# Substitutions in a nanobody against an SprT-like family protein

The target is an SprT-like family protein: MKRELNDIFKAYIVQLIIDKKTEKAIESLSQFYEIRPPDIVVGTIKGKRRTVYAVYVHRESRIYCINSEIFYNPFIIMHEFYHHLRTTAGVHKGSEKHANMYARDFIDAYKTIINVGQKHEDA

The starting nanobody, numbered sequentially along its chain: QVQLQESGGGLVQPGGSLRLSCAASGFTVSKSIMYWVRQAPEKGLEWVSTIFPWSNKSVYKDSVKGRFTVSRDNAKNTLYLQMNSLKPEDAAQYYCAKFNTLRGGSMDDFGGGDYRGQGTQVTVSS

A model of the two together, with the target as the first chain:
């Protein structure tokens, strides 16, 4: 049961981002970890290559996304949130590999929950 | 503060239907992740269904998909579980629960500390 509830929360976070509620997703995650939520903005960073879709800047506690498509991309948002989490909570491993694993875990949870049960909302 | 009270359980024959109710106070049902779990005597707690806040989306355990429907009445601050085509395997104590998003600590410890009611018994005669 605890595994299903964990997957349900991760799926909720992903669903919020898909529904264009990324700031709510970040806020909900940050509340869960009892950390200050990062800022998230659409914008470019001086000195970054144009091929960088998003980046977390620790000094600013901020996620930069190059455009709105990236701002609503669950995998990329979870990847950058992991960098905020590891630098703020102090208990997580610090690599791009770990950030990808974290993001994949959320996406996989979403797929599991949506595939297991679906539909029959009250109309 | 937070209180949940389940009702609507009973004895039903296989293929029958029941509607469970969950009256809530101390919080707003439509703003919360709400879910149903069940427990049979020889088994642990089993997740049944979830309804998400602010959306029309609900999800179900595969074994109840198409037979059970979770819903809410915002005016009455009440959650429902409509159970159709009941099977002996569905016999359990049913609980509604409010997901607690303020847990602290572990990345892997979602769901702990949730509020739930006393439950209501569903018995399916063979």
């Amino acid at each position: 049961m605890k595994r299903e509830l964990n997957d349900i929360f991760k799926a909720y976070i992903v669903q919020l981002i898909i529904d264009k509620k990324t700031e709510k997703a970040i806020e909900s995650l940050s509340q869960f970890y009892e950390i200050r939520p990062p800022d998230i903005v659409v914008g470019t960073i001086k000195g970054k290559r144009r091929t960088v879709y998003a980046v977390y800047v620790h000094r600013e506690s901020r996620i930069y996304c190059i455009n709105s498509e990236i701002f609503y991309n669950p995998f990329i948002i979870m990847h950058e949130f992991y960098h905020h989490l590891r630098t703020t909570a102090g208990v997580h491993k610090g690599s791009e590999k770990h950030a990808n694993m974290y993001a994949r875990d959320f996406i996989d949870a979403y797929k599991t929950i949506i595939n297991v049960g679906q539909k029959h909302e009250d109309a | 503060q937070v209180q949940l009270q389940e009702s609507g359980g009973g004895l039903v024959q296989p293929g029958g239907s029941l509607r469970l109710s969950c009256a809530a106070s101390g919080f707003t049902v439509s703003k919360s992740i709400m879910y149903w779990v069940r427990q049979a005597p020889e088994k642990g707690l089993e997740w049944v269904s979830t309804i998400f806040p602010w959306s029309n989306k609900s999800v179900y355990k595969d074994s109840v998909k198409g037979r059970f429907t979770v819903s809410r009445d915002n005016a009455k601050n009440t959650l429902y579980l409509q159970m159709n085509s009941l099977k002996p395997e569905d016999a359990a104590q049913y609980y509604c629960a409010k997901f607690n998003t303020l847990r602290g600590g572990s990345m892997d410890d979602f769901g702990g500390g949730d509020y739930r009611g006393q439950g209501t018994q569903v018995t399916v005669s063979s």

All structures and binding outcomes here are computed predictions rather than measurements.

## 1. F52H + G104N + M107L

Binder Phe52, in CDR2, rests on target Ile8 and Tyr12. In CDR3, Gly104 grazes target Phe32 and Glu34, while Met107 meets target Tyr33 and Leu85. What happens with histidine, asparagine and leucine in their places?

Result: Predicted binding is weaker, and the starting design stays. No reliable pose emerges, and the loss cannot be assigned to one substitution.

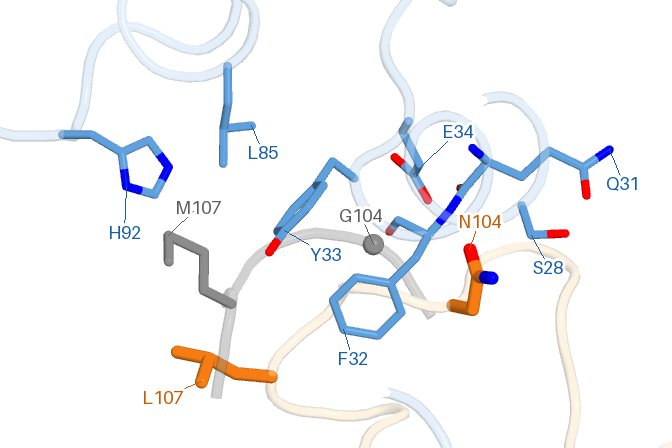
M107L and G104N, overlaid on the earlier pose, with old side chains gray, new ones orange and target residues, including Phe32, Tyr33 and Glu34, blue. Throughout, dashed lines are the polar contacts of just the one model drawn; the text follows the consensus of the predictions, so the two can differ.

## 2. S106A

Binder Ser106, in CDR3, only brushes target Phe32. Does removing its hydroxyl matter?

Result: The substitution is predicted to be damaging. Without a dependable pose, contacts cannot explain why, though the hydroxyl may help shape the loop.

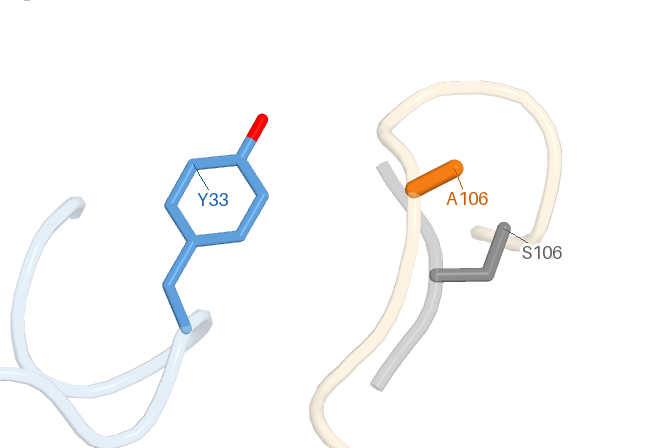
S106A with target Tyr33.

## 3. F99W

Binder Phe99, in CDR3, lies against Leu5 and Phe9 on a target helix. How does a larger aromatic ring fare?

Result: Predicted binding weakens, and the nanobody's placement becomes uncertain. Tryptophan may be too bulky for this hydrophobic patch.

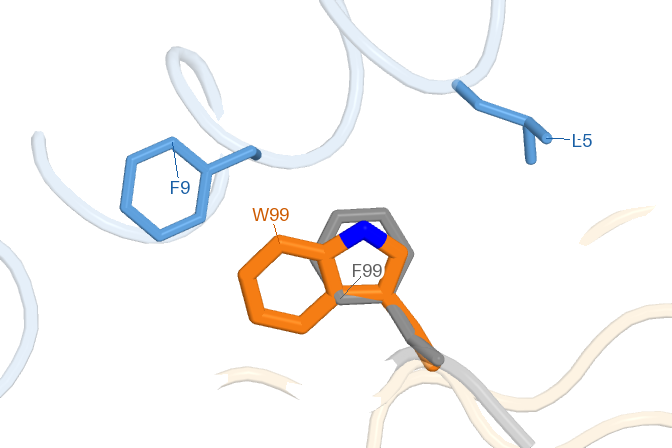
F99W with target Leu5 and Phe9.

## 4. N56R

Binder Asn56, in CDR2, has no steady target contact. What does a long, positively charged arginine do here?

Result: Arginine is predicted to be damaging. The candidate has no trustworthy pose, so the cause remains open.

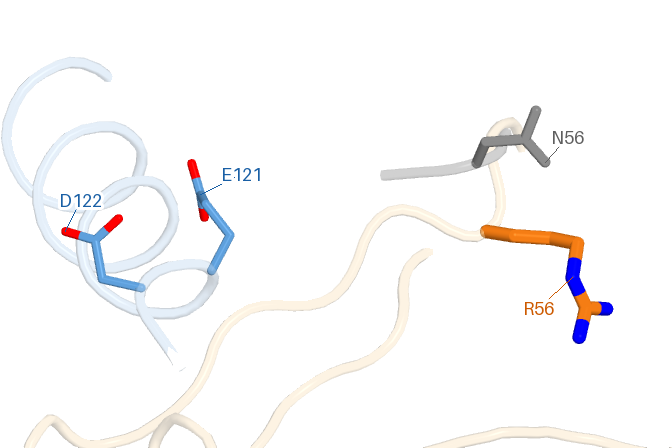
N56R with target Glu121 and Asp122.

## 5. G104S + M107S + F110L

Binder Gly104 skims target Phe32 and Glu34, and binder Met107 touches target Tyr33 and Leu85. Also in CDR3, Phe110 contacts target Asn6, Phe9, Lys10 and Phe32, with a backbone hydrogen bond to Asn6. What follows from two serines and a leucine?

Result: Predicted binding is weaker, with no convincing pose. Lost hydrophobic surface is a plausible cause, but this candidate cannot separate the substitutions.

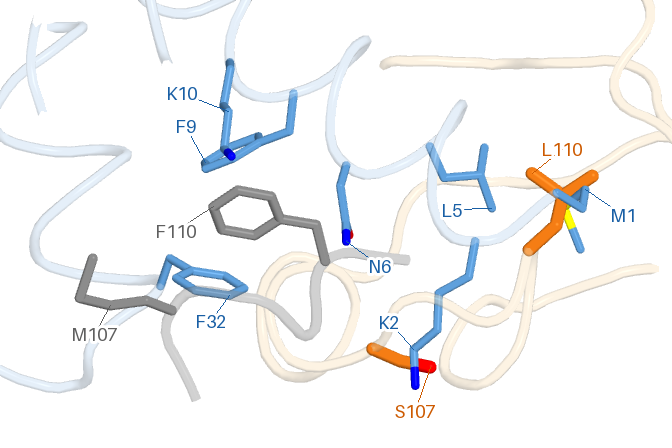
F110L and M107S, overlaid on the earlier pose, with target Asn6, Phe9, Lys10 and Phe32.

## 6. T50Y

Binder Thr50, in CDR2, sits against target Ile8. How does tyrosine compare with this small side chain?

Result: The substitution is predicted to be damaging and leaves the pose unresolved. The ring may crowd the target helix.

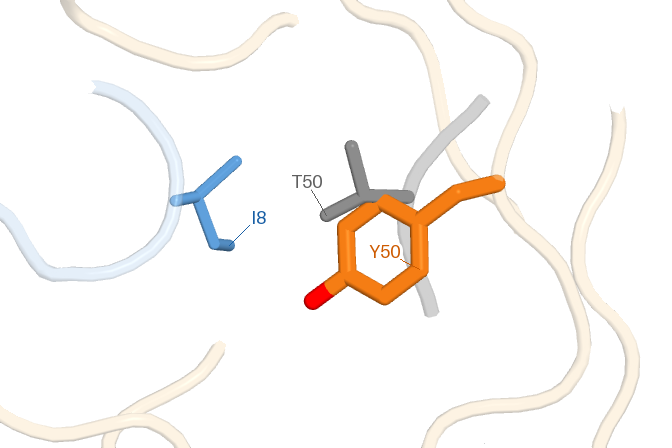
T50Y with target Ile8.

## 7. T50E + N56F + F99I

Binder Thr50 touches target Ile8, binder Asn56 lacks a steady partner, and binder Phe99 meets target Leu5 and Phe9. What if they become glutamate, phenylalanine and isoleucine?

Result: Weaker binding is predicted, without a reliable pose. A charge beside hydrophobic Ile8 could be costly, although either other substitution could be responsible.

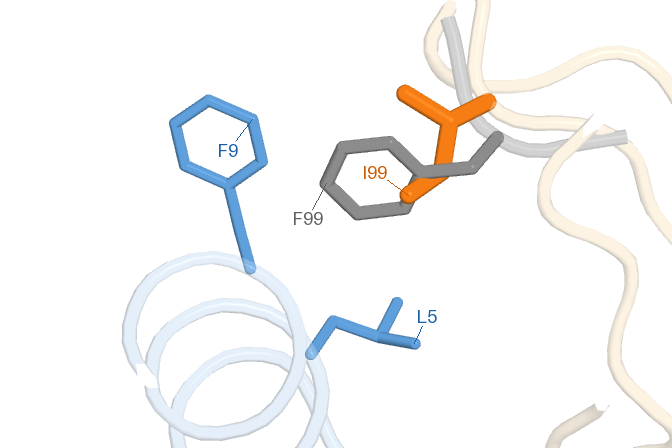
F99I, overlaid on the earlier pose, with target Leu5 and Phe9.

## 8. M107Y

Binder Met107 reaches target Tyr33 and Leu85. What is the effect of exchanging its flexible chain for an aromatic ring?

Result: Tyrosine is predicted to be damaging, and no clear pose emerges. A rigid ring may fit poorly where methionine can bend.

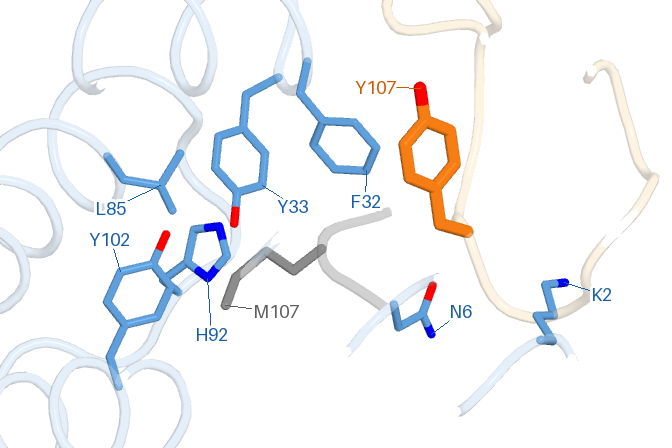
M107Y, overlaid on the earlier pose, with target Phe32, Tyr33 and Leu85.

## 9. F110L

Binder Phe110 lies among target Asn6, Phe9, Lys10 and Phe32, with a backbone hydrogen bond to Asn6. What does leucine do on its own?

Result: It is predicted to be tolerated, with little change, so the starting design remains the best design so far. Leu110 keeps contact with target Asn6 and Phe32 but loses the hydrogen bond. Binder Met107 picks up target Phe9, perhaps compensating. The loss in candidate 5 therefore probably involves at least one of its serines.

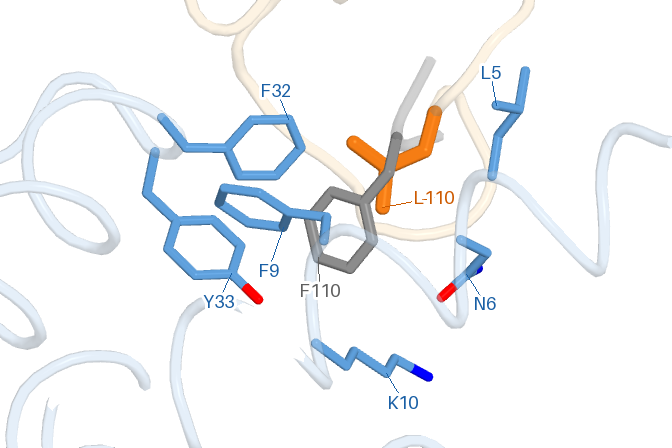
F110L with target Asn6, Phe9, Lys10 and Phe32.

## 10. F110M

Binder Phe110 is still in place against target Asn6, Phe9, Lys10 and Phe32. How does unbranched methionine compare?

Result: The substitution is predicted to be advantageous, making this the best design so far. Met110 contacts target Leu5, Asn6, Phe9 and Phe32, while binder Met107 gains target Phe9 and Lys10. Closer packing by these flexible chains may outweigh the lost backbone hydrogen bond to Asn6.

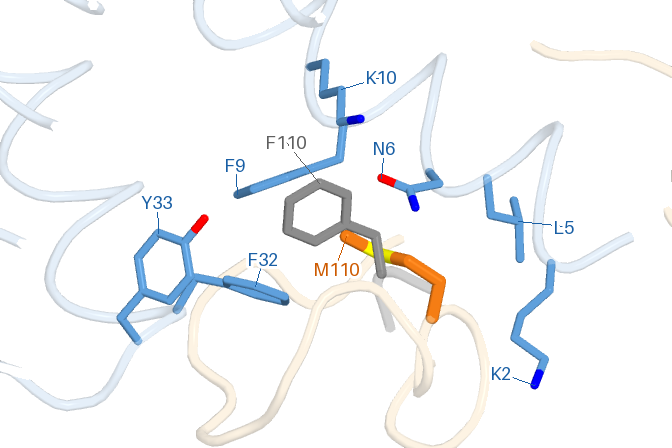
F110M with target Leu5, Asn6, Phe9 and Phe32.

## 11. W54R + N56D + G111V

In the Met110 design, CDR2's Trp54 grazes target Tyr12, while its neighbour Asn56 has no steady contact. CDR3's Gly111 brushes target Leu5. What do two charges and a valine bring?

Result: Predicted binding is far weaker, so the Met110 design stays. With no credible pose, contacts offer no explanation. Valine might restrict CDR3, or the charges might disturb CDR2.

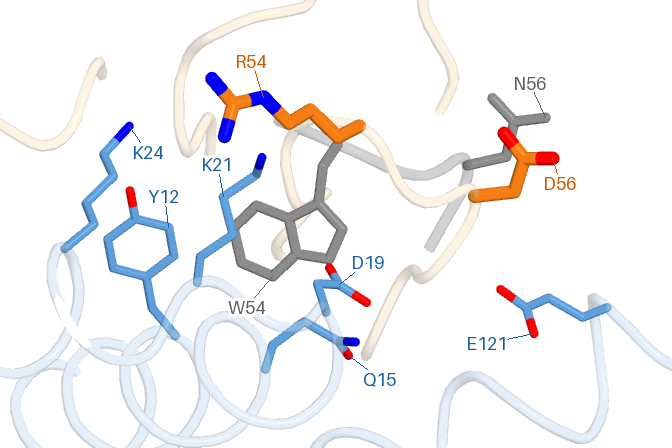
W54R and N56D with target Tyr12, Gln15, Asp19 and Lys21.

## 12. S55V + L102S + M110F

Binder Ser55, in CDR2, has no steady partner. In CDR3, Leu102 rests on target Gln31, and Met110 touches target Leu5, Asn6, Phe9 and Phe32. What happens when valine and serine arrive and phenylalanine returns?

Result: Predicted binding is far stronger, and this becomes the best design so far. Val55 settles against target Gln15, Leu16 and Asp19. Ser102 only skims target Gln31 and Glu34, and Phe110 now contacts just target Leu5. Binder Gly104 gains a backbone-to-backbone hydrogen bond with target Phe32.

Valine may extend the hydrophobic contact along the helix, while serine may let CDR3 reposition. Since the starting design also has Phe110, the gain over it belongs to S55V + L102S, though neither is tested alone.

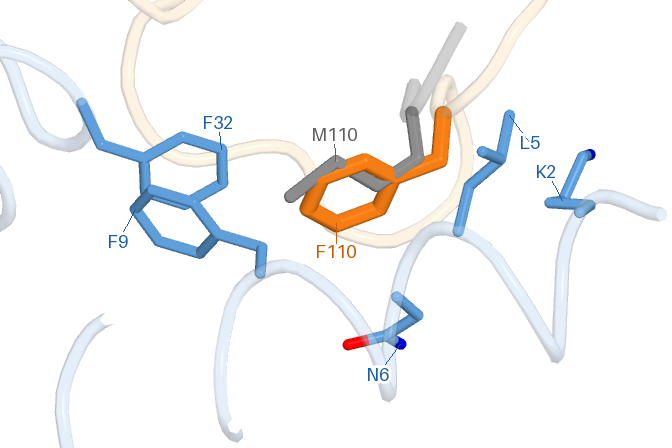
M110F with target Leu5, Asn6, Phe9 and Phe32.

## 13. F110L

With Val55 and Ser102 carried forward, binder Phe110 leans on target Leu5. How does leucine fare in this setting?

Result: Predicted binding is about the same, and candidate 12 stays. Leu110 touches target Leu5, Asn6 and Phe32, again suggesting that this position does not require a ring.

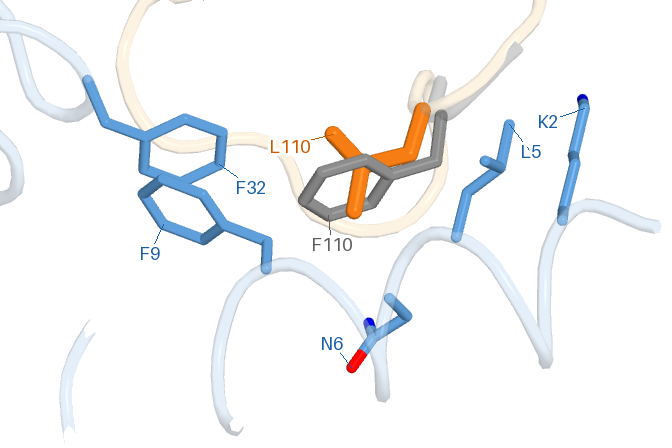
F110L with target Leu5, Asn6 and Phe32.

## 14. T50L + R103S + G105L

Binder Thr50 contacts target Ile8. In CDR3, Arg103 lies against target Phe32, and Gly105 shares a backbone-to-backbone hydrogen bond with it. What do leucine, serine and leucine do here?

Result: The combination is predicted to be damaging and is not kept. Leu50 still meets Ile8, but Ser103 and Leu105 only graze the Phe32 region. The backbone bonds from binder positions 101 and 105 to Phe32 disappear. Binder Trp47 and Phe52 lose target Ile8, with Phe52 gaining target Ala11 and Gln15, and binder Val59 gaining target Ile114. The interface appears to shift, perhaps because replacing glycine distorts CDR3, but no substitution is isolated.

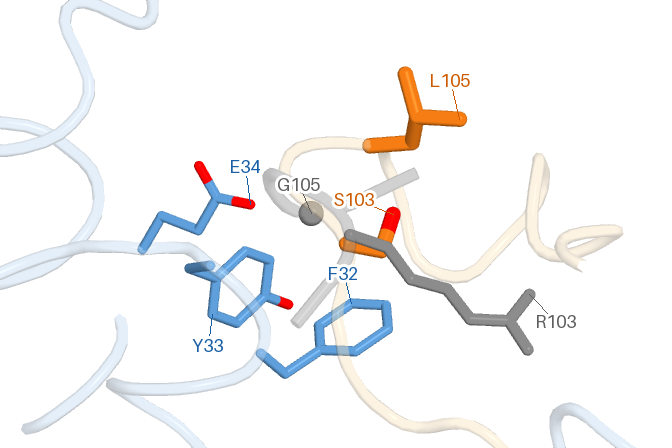
R103S and G105L with target Phe32, Tyr33 and Glu34.

## 15. W54D + V59Y + M107Y

Binder Trp54 contacts target Lys24 and has a backbone hydrogen bond to target Lys21. Binder Val59, also in CDR2, touches target Ile113, while binder Met107 meets target Asn6, Phe9 and Phe32. What follows from an aspartate and two tyrosines?

Result: Far weaker binding is predicted, despite new hydrogen bonds from Asp54 to target Tyr12 and from Tyr59 to target Gln15. Asp54 keeps the Lys21 bond but loses Lys24, and Tyr107 loses Asn6. Binder Thr101 and Gly105 again lose their backbone bonds to target Phe32, which may outweigh the gains. Candidate 8 makes M107Y a suspect, though its share here is unknown.

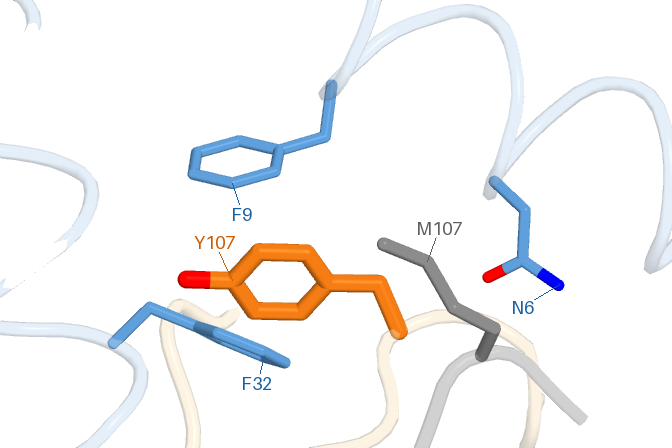
M107Y, with the old binder overlaid on the new pose, alongside target Asn6, Phe9 and Phe32.

## The overall best design

Candidate 12 has far stronger predicted binding than the start and differs from it only by S55V + L102S: QVQLQESGGGLVQPGGSLRLSCAASGFTVSKSIMYWVRQAPEKGLEWVSTIFPWVNKSVYKDSVKGRFTVSRDNAKNTLYLQMNSLKPEDAAQYYCAKFNTSRGGSMDDFGGGDYRGQGTQVTVSS

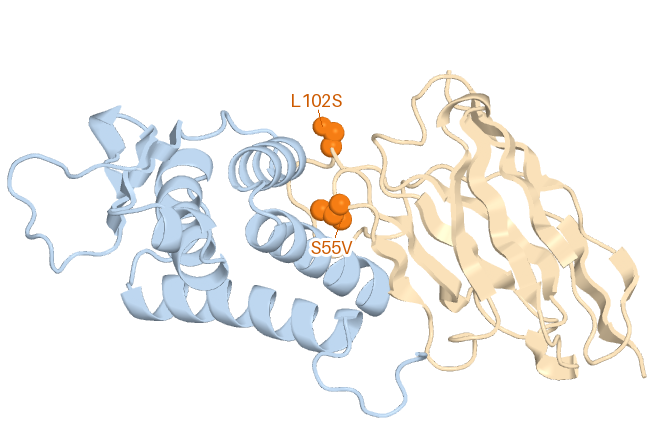
The final complex, with the target pale blue, the binder pale orange and the side chains from S55V + L102S as orange spheres.

## What this target wants from a binder

The predictions favor largely hydrophobic side chains along the target's first helix. Binder Tyr35 and Phe110 cover target Leu5, binder Trp47, Thr50 and Phe52 cover target Ile8, and binder Ile33, Phe52 and Pro53 meet target Tyr12. Binder Phe99 and flexible Met107 share target Phe9. Binder position 110 accepts phenylalanine or leucine, with methionine favored in the starting background.

They also favor pairing a small hydrophobic residue at binder position 55 with a small polar one at 102. In that design, binder Thr101, Gly104 and Gly105 form hydrogen bonds to the backbone of target Phe32. Both candidates seen to break part of this network have weaker predicted binding, so the glycines seem worth keeping.

The predictions disfavor tyrosine at binder positions 50 and 107, tryptophan at 99, arginine at 56 and alanine at 106. The last two suggest that a residue with little target contact is not necessarily free to change.